Researcher: The target is the bacterial phosphocarrier protein HPr: MRCVDLRIVNKLGLHARASSKFIQVARQFRCNIEIGVRDGELVDAKGILNLLTLAAGKGTVLTLRVNGEDEEDALEALKSIIADRFGEAE

The starting nanobody, numbered sequentially along its chain, is: QVQLVESGGGLVQPGGSLRLSCAASGISSNIIMAGWYRQAPGKQRELVARSVGEGYANYADSVKGRFTISRDNDKSTVYLQMNSLKPEDTAVYYCNILGRSRSSGRPAKSWGQGTQVTVSS

Co-folded model of the target and the binder:
Amino acid sequence: MRCVDLRIVNKLGLHARASSKFIQVARQFRCNIEIGVRDGELVDAKGILNLLTLAAGKGTVLTLRVNGEDEEDALEALKSIIADRFGEAE
Amino acid sequence: QVQLVESGGGLVQPGGSLRLSCAASGISSNIIMAGWYRQAPGKQRELVARSVGEGYANYADSVKGRFTISRDNDKSTVYLQMNSLKPEDTAVYYCNILGRSRSSGRPAKSWGQGTQVTVSS
Repeated sequence: MRCVDLRIVNKLGLHARASSKFIQVARQFRCNIEIGVRDGELVDAKGILNLLTLAAGKGTVLTLRVNGEDEEDALEALKSIIADRFGEAE
Repeated sequence: QVQLVESGGGLVQPGGSLRLSCAASGISSNIIMAGWYRQAPGKQRELVARSVGEGYANYADSVKGRFTISRDNDKSTVYLQMNSLKPEDTAVYYCNILGRSRSSGRPAKSWGQGTQVTVSS
């Protein structure tokens, strides 16, 4: 199991398009993936409503928890798309 | 089994260019994630460039603006274009591909054997 804190860096944050891209990547992996604002409740990161409900804006620190056989690969992929601002220019 | 073949390394003078290729077999055409790593003598293996999903790329600061990762999903191949090469870029370069195994349909990760890049006058 891995648990890391990641900062949202894209201007619009986890809006619908960014959340959809996150889930498209997350669903490639078999491990359990959970996400939430730091110090908040973690929810299933493969559910679109869960991500949209977070309403995480730029600068928000999220906790990402991964657990399963492909957890390291999942963590690596998800960290990368967040760092790349979900492919947004800003 | 997913297998990788790296090529394109060699000896080049400072300021020169090389293009590395990493061809995968045993995966479907969908590359989930790919990366280029390098290891210089006496140093730890470090990430150089990573590509995730459709169009997402990250680079180490030391290569940003000089190196470009790209992929051709139809050929299950990942490339690293290296421009403005410096002696500090001398290392064995390894590719790593995470793709869906054709035989099992599950994500499978594989490493190449490495290709030597030497930048020297």

Modeller: All structures and outcomes here come from a structure prediction model, and none has been tested experimentally.

Researcher: The first step is M33Q, in the nanobody's CDR1. What happens?

Modeller: The design is less likely to bind, by the model, so Met33 stays. Glutamine is similar in length to methionine but has a polar amide tip. Neither version is placed reliably on HPr, so no contact explains the drop.

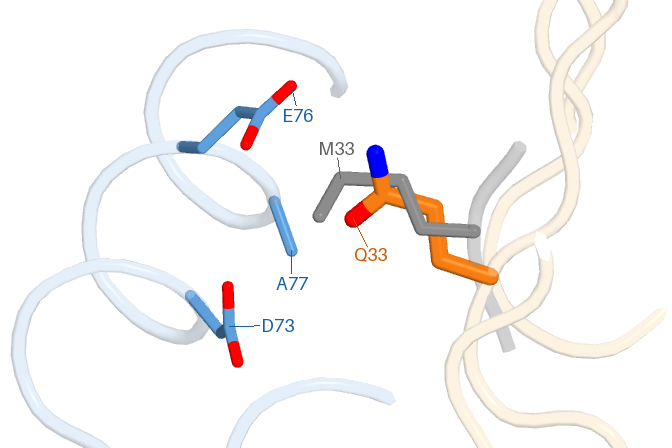
M33Q near HPr's Asp73, Glu76 and Ala77, with the old side chain gray, the new one orange and target residues blue. These views use one predicted model apiece and draw its polar contacts as dashes; the text goes by what most predictions agree on, which may be fewer bonds.

Researcher: What about M33G?

Modeller: The model rates this less likely to bind as well. Glycine removes the side chain and loosens the backbone. The placement remains uncertain, and we keep methionine.

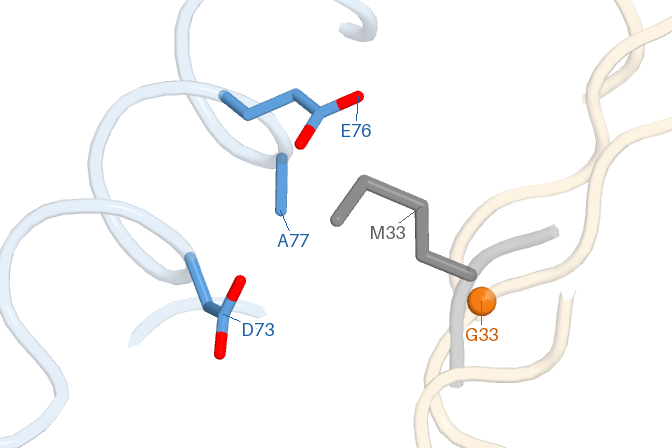
M33G, with HPr's Asp73, Glu76 and Ala77.

Researcher: And A57S, in CDR2?

Modeller: The predicted chance of binding is about the same. Ala57 has no dependable contacts, while Ser57 hydrogen bonds to HPr's Asp84. That bond uses the nanobody's backbone, so it needs no serine hydroxyl. The mutation is not kept.

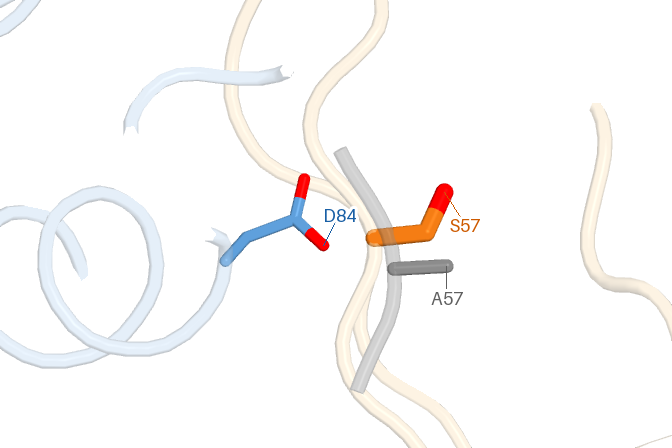
A57S, with HPr's Asp84.

Researcher: What does P107L/K109G do in CDR3?

Modeller: It makes binding less likely in the model and is dropped. The pair removes a rigid proline and a positive charge, probably making the loop more flexible. With no settled pose before or after, and both changed together, neither can be singled out.

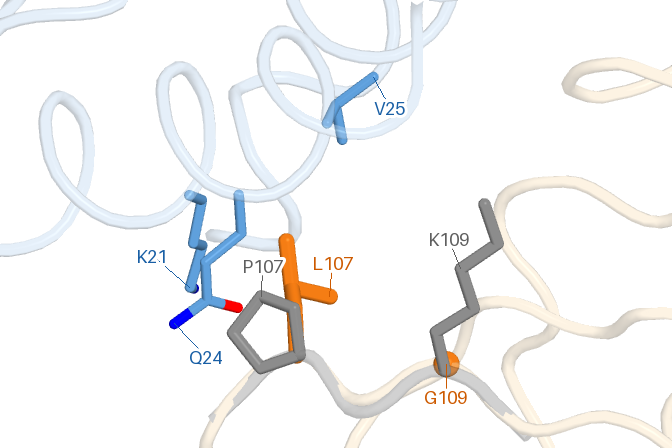
P107L/K109G, with the old binder laid onto the new pose near HPr's Lys21, Gln24 and Val25.

Researcher: Back in CDR1, how does M33Y fare?

Modeller: It is predicted to be less likely to bind, and the pose is still unresolved. Methionine now beats a polar residue, a tiny one and an aromatic one. Its flexible, nonpolar chain may suit the position, though that is only an inference.

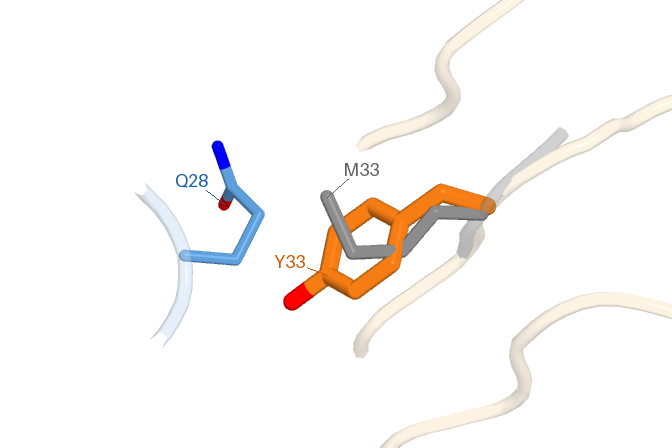
M33Y, with the old binder laid onto the new pose near HPr's Gln28.

Researcher: Next is G55V/N58K, both in CDR2.

Modeller: By the model, binding is about as likely as before. Valine restricts the backbone and lysine adds a positive charge, but together they establish no clear position on HPr. Neither is carried forward.

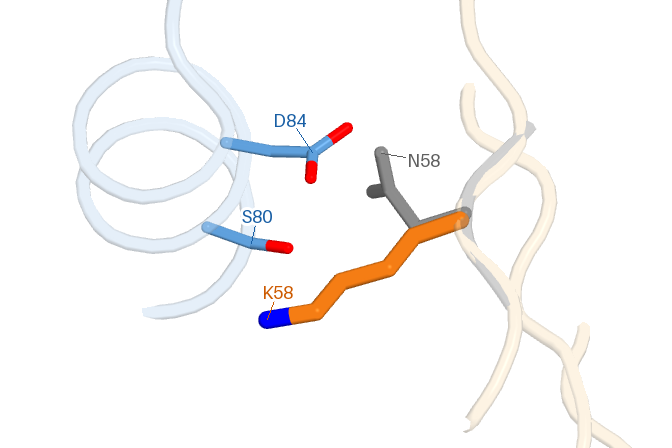
N58K, with the old binder laid onto the new pose near HPr's Ser80 and Asp84.

Researcher: And V52F, in the same loop?

Modeller: The computed likelihood of binding hardly moves. Phenylalanine offers more nonpolar surface, but there are no trustworthy contacts to compare for either residue. Val52 remains.

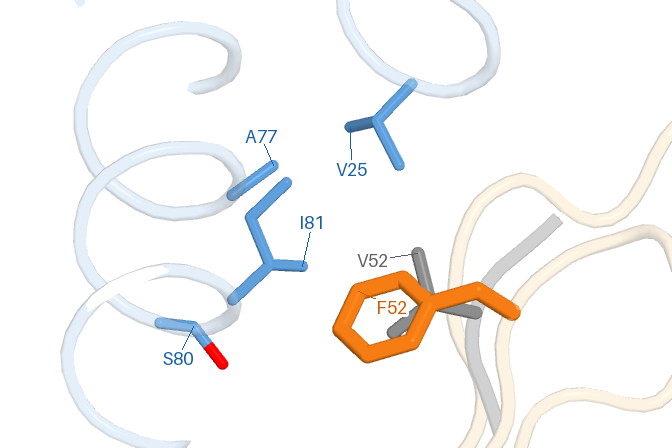
V52F, with the old binder laid onto the new pose near HPr's Val25, Ala77, Ser80 and Ile81.

Researcher: What about R50K, at the start of CDR2?

Modeller: The model finds it about equally likely to bind. Lysine preserves the positive charge, with a smaller tip than arginine's. The pose stays uncertain, and the starting sequence is still the best design so far.

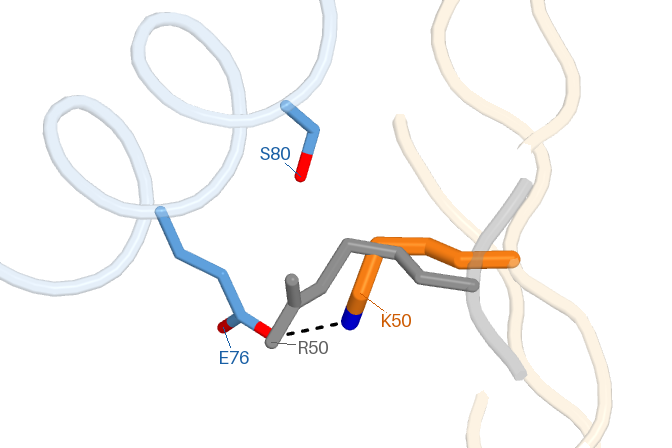
R50K, with HPr's Glu76 and Ser80.

Researcher: How does L98H do in CDR3?

Modeller: Binding becomes less likely, according to the model, so Leu98 is retained. A polar ring replaces a hydrophobic side chain. That could cost some packing, but neither structure is reliable enough to show it.

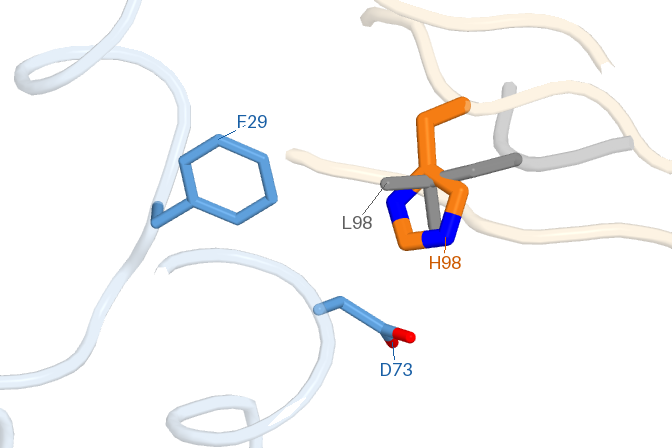
L98H, with HPr's Phe29 and Asp73.

Researcher: The next step is N58L, in CDR2.

Modeller: This is more likely to bind, by the model, and becomes the best design so far. With Asn58 the nanobody has no definite placement. Now it does, with Leu58 resting against Ser80 and Asp84 on an HPr helix. Leucine is close to asparagine in size but nonpolar, so it may cover that surface without needing hydrogen bond partners. Lysine here brought no gain, although it came with G55V.

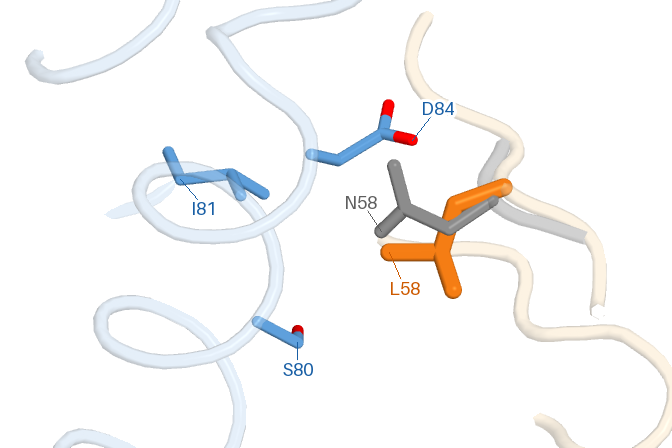
N58L, with the old binder laid onto the new pose near HPr's Ser80, Ile81 and Asp84.

Researcher: With Leu58 in place, what does P107Y do in CDR3?

Modeller: The model makes it far less likely to bind. Pro107 lies against Glu69 and Asp70 in an HPr loop, and with tyrosine the nanobody loses its defined pose. Perhaps this design depends on proline to shape CDR3, or cannot accommodate the larger ring. We keep Pro107.

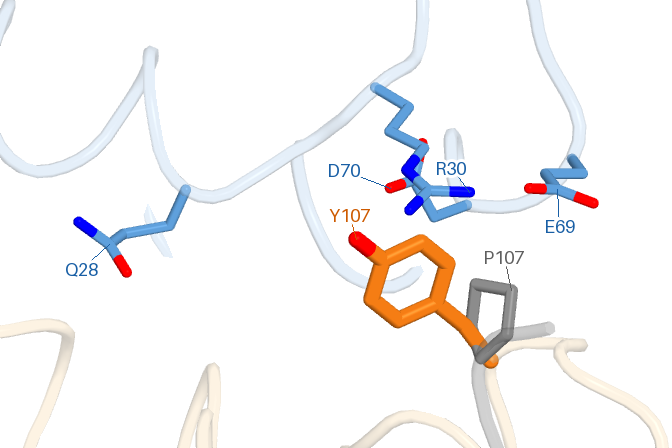
P107Y, with the variant laid onto the earlier pose near HPr's Gln28, Arg30, Glu69 and Asp70.

Researcher: And Y56W, in CDR2?

Modeller: Predicted binding is less likely, and the mutation is set aside. Tyr56 nestles against HPr's Lys21, Val25, Ile81 and Phe86, and hydrogen bonds to Asp84 and the backbone of Gly87. Trp56 still touches all of these except Val25, but both hydrogen bonds disappear. The site seems to prefer a ring tipped with a hydroxyl, which can both donate and accept a hydrogen bond.

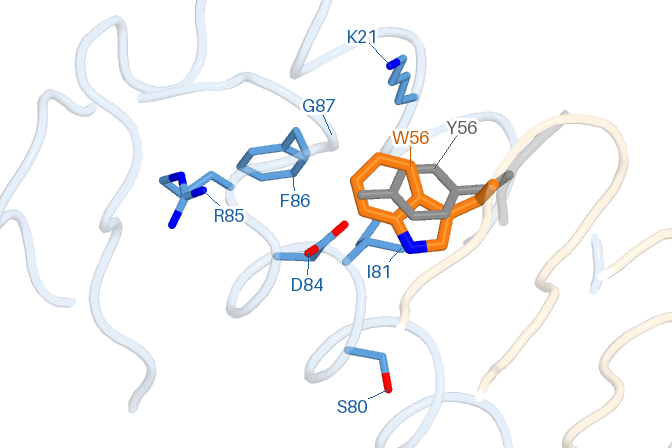
Y56W, with HPr's Lys21, Ser80, Ile81, Asp84, Arg85, Phe86 and Gly87.

Researcher: What about Y56R?

Modeller: That too is less likely to bind in the prediction, and the placement becomes unreliable. Arginine could in principle pair with HPr's Asp84, but it brings a positive charge toward Lys21 and a partly nonpolar patch. Both replacements suggest that tyrosine's combination of packing and hydrogen bonding matters, so Tyr56 stays.

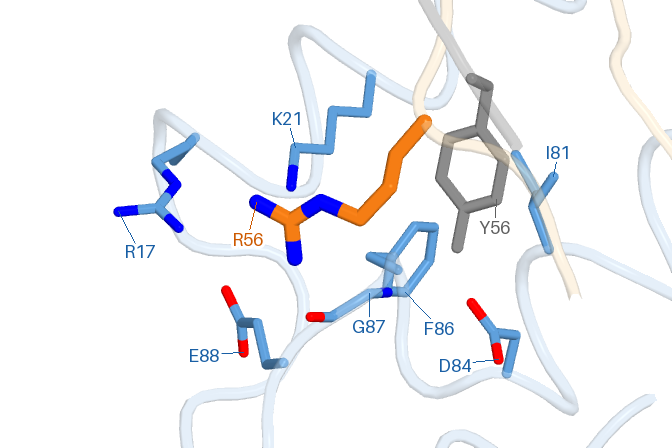
Y56R, with the variant laid onto the earlier pose near HPr's Arg17, Lys21, Ile81, Asp84, Phe86, Gly87 and Glu88.

Researcher: Still in CDR2, how does G53S fare?

Modeller: It is far more likely to bind, by the model, and is now the best design so far. Gly53 only grazes HPr's Gln28, whereas Ser53 sits against Gln24 and hydrogen bonds to it.

Its neighbours adjust too. The nanobody's Val52 gains a backbone hydrogen bond to Gln28 and trades contact with Ala77 for Ile81, while Glu54 gains a backbone hydrogen bond to Gln24. Serine is less flexible than glycine and adds a small hydroxyl, so it plausibly steadies the loop against the two glutamines of this HPr helix.

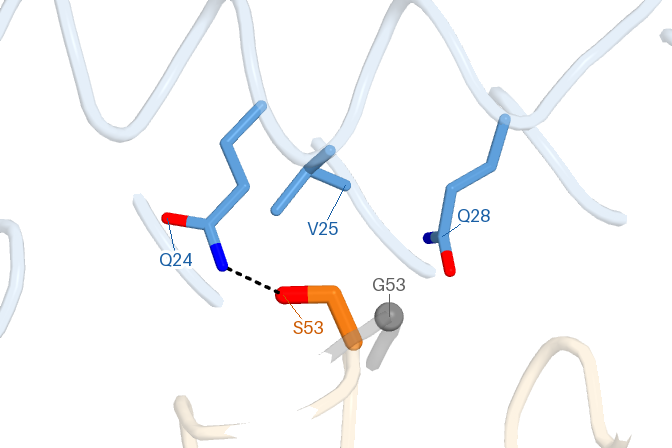
G53S, with HPr's Gln24, Val25 and Gln28.

Researcher: What happens with S29I/P107Y, in CDR1 and CDR3?

Modeller: The pair is more likely to bind, the model says, and both mutations join the best design so far. Position 29 has no consistent contact with HPr as either serine or isoleucine. Where Pro107 touched HPr's Glu69 and Asp70, Tyr107 lies against Asp70 and Asp73 and hydrogen bonds to Asp73.

Elsewhere in CDR3, Leu98 gains contact with HPr's Phe29, Gly105 makes a backbone hydrogen bond to Arg30, and Lys109 meets Asp73. The salt bridges from the nanobody's Arg106 to Glu69 and from Lys109 to Glu76 are lost.

P107Y alone was strongly unfavorable earlier, but Ser53 and Ile29 are both present now. Perhaps a steadier CDR2 lets CDR3 rearrange, or Ile29 helps indirectly. This step cannot divide the credit between its mutations.

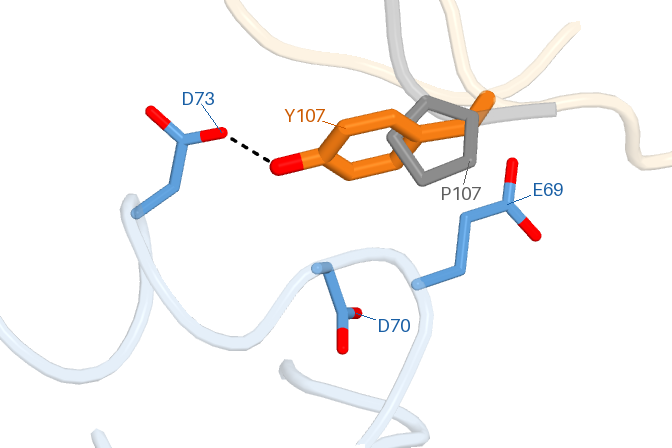
P107Y, with HPr's Glu69, Asp70 and Asp73.

Researcher: And E54P, in CDR2?

Modeller: The modelled chance of binding is essentially unchanged, so Glu54 stays. Both residues make a backbone hydrogen bond to HPr's Gln24. Proline has no backbone NH, which points to the carbonyl oxygen as the partner and suggests that the glutamate side chain contributes little.

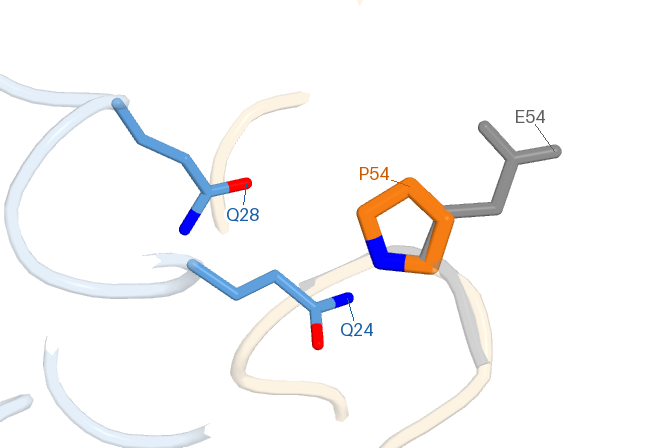
E54P, with HPr's Gln24 and Gln28.

Researcher: Which design comes out best overall?

Modeller: The one carrying S29I/G53S/N58L/P107Y. By the model it is far more likely to bind than the start, and its interface is predicted with confidence.

Its sequence is: QVQLVESGGGLVQPGGSLRLSCAASGISINIIMAGWYRQAPGKQRELVARSVSEGYALYADSVKGRFTISRDNDKSTVYLQMNSLKPEDTAVYYCNILGRSRSSGRYAKSWGQGTQVTVSS

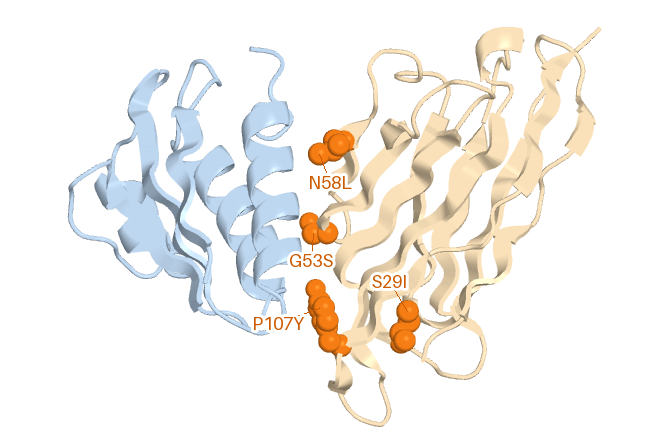
The final complex, with HPr pale blue, the nanobody pale orange and the side chains that differ from the start as orange spheres.

Researcher: What does this target want from a binder?

Modeller: The predictions favor a CDR2 that fits closely against HPr's helices. Tyr56 supplies a ring against Lys21, Ile81 and Phe86, plus hydrogen bonds to Asp84 and Gly87. A small polar Ser53 engages Gln24, backed by main-chain bonds from positions 52 and 54 to Gln28 and Gln24. Nonpolar Val52 covers Val25 and Ile81, and Leu58 covers Ser80 and Asp84.

The final model has further nonpolar contacts from the nanobody's Ile32 and Leu98 to HPr's Phe29, and from Met33 to Ala77. HPr's acidic residues meet positive or hydrogen-bonding partners: Glu76 pairs with the nanobody's Arg50, Asp70 with Arg100, and Asp73 with Lys109 and Tyr107. Arg100 also lies near the like charge of HPr's Arg30, a possible weakness that no step tests.

The predictions argue against tryptophan or arginine at 56. They also disfavor glutamine, glycine or tyrosine at 33, histidine at 98 and P107L/K109G, though those results come from designs with uncertain poses. Tyrosine at 107 is favored only in the company of Ser53 and Ile29, so it should not be assumed to help in another background.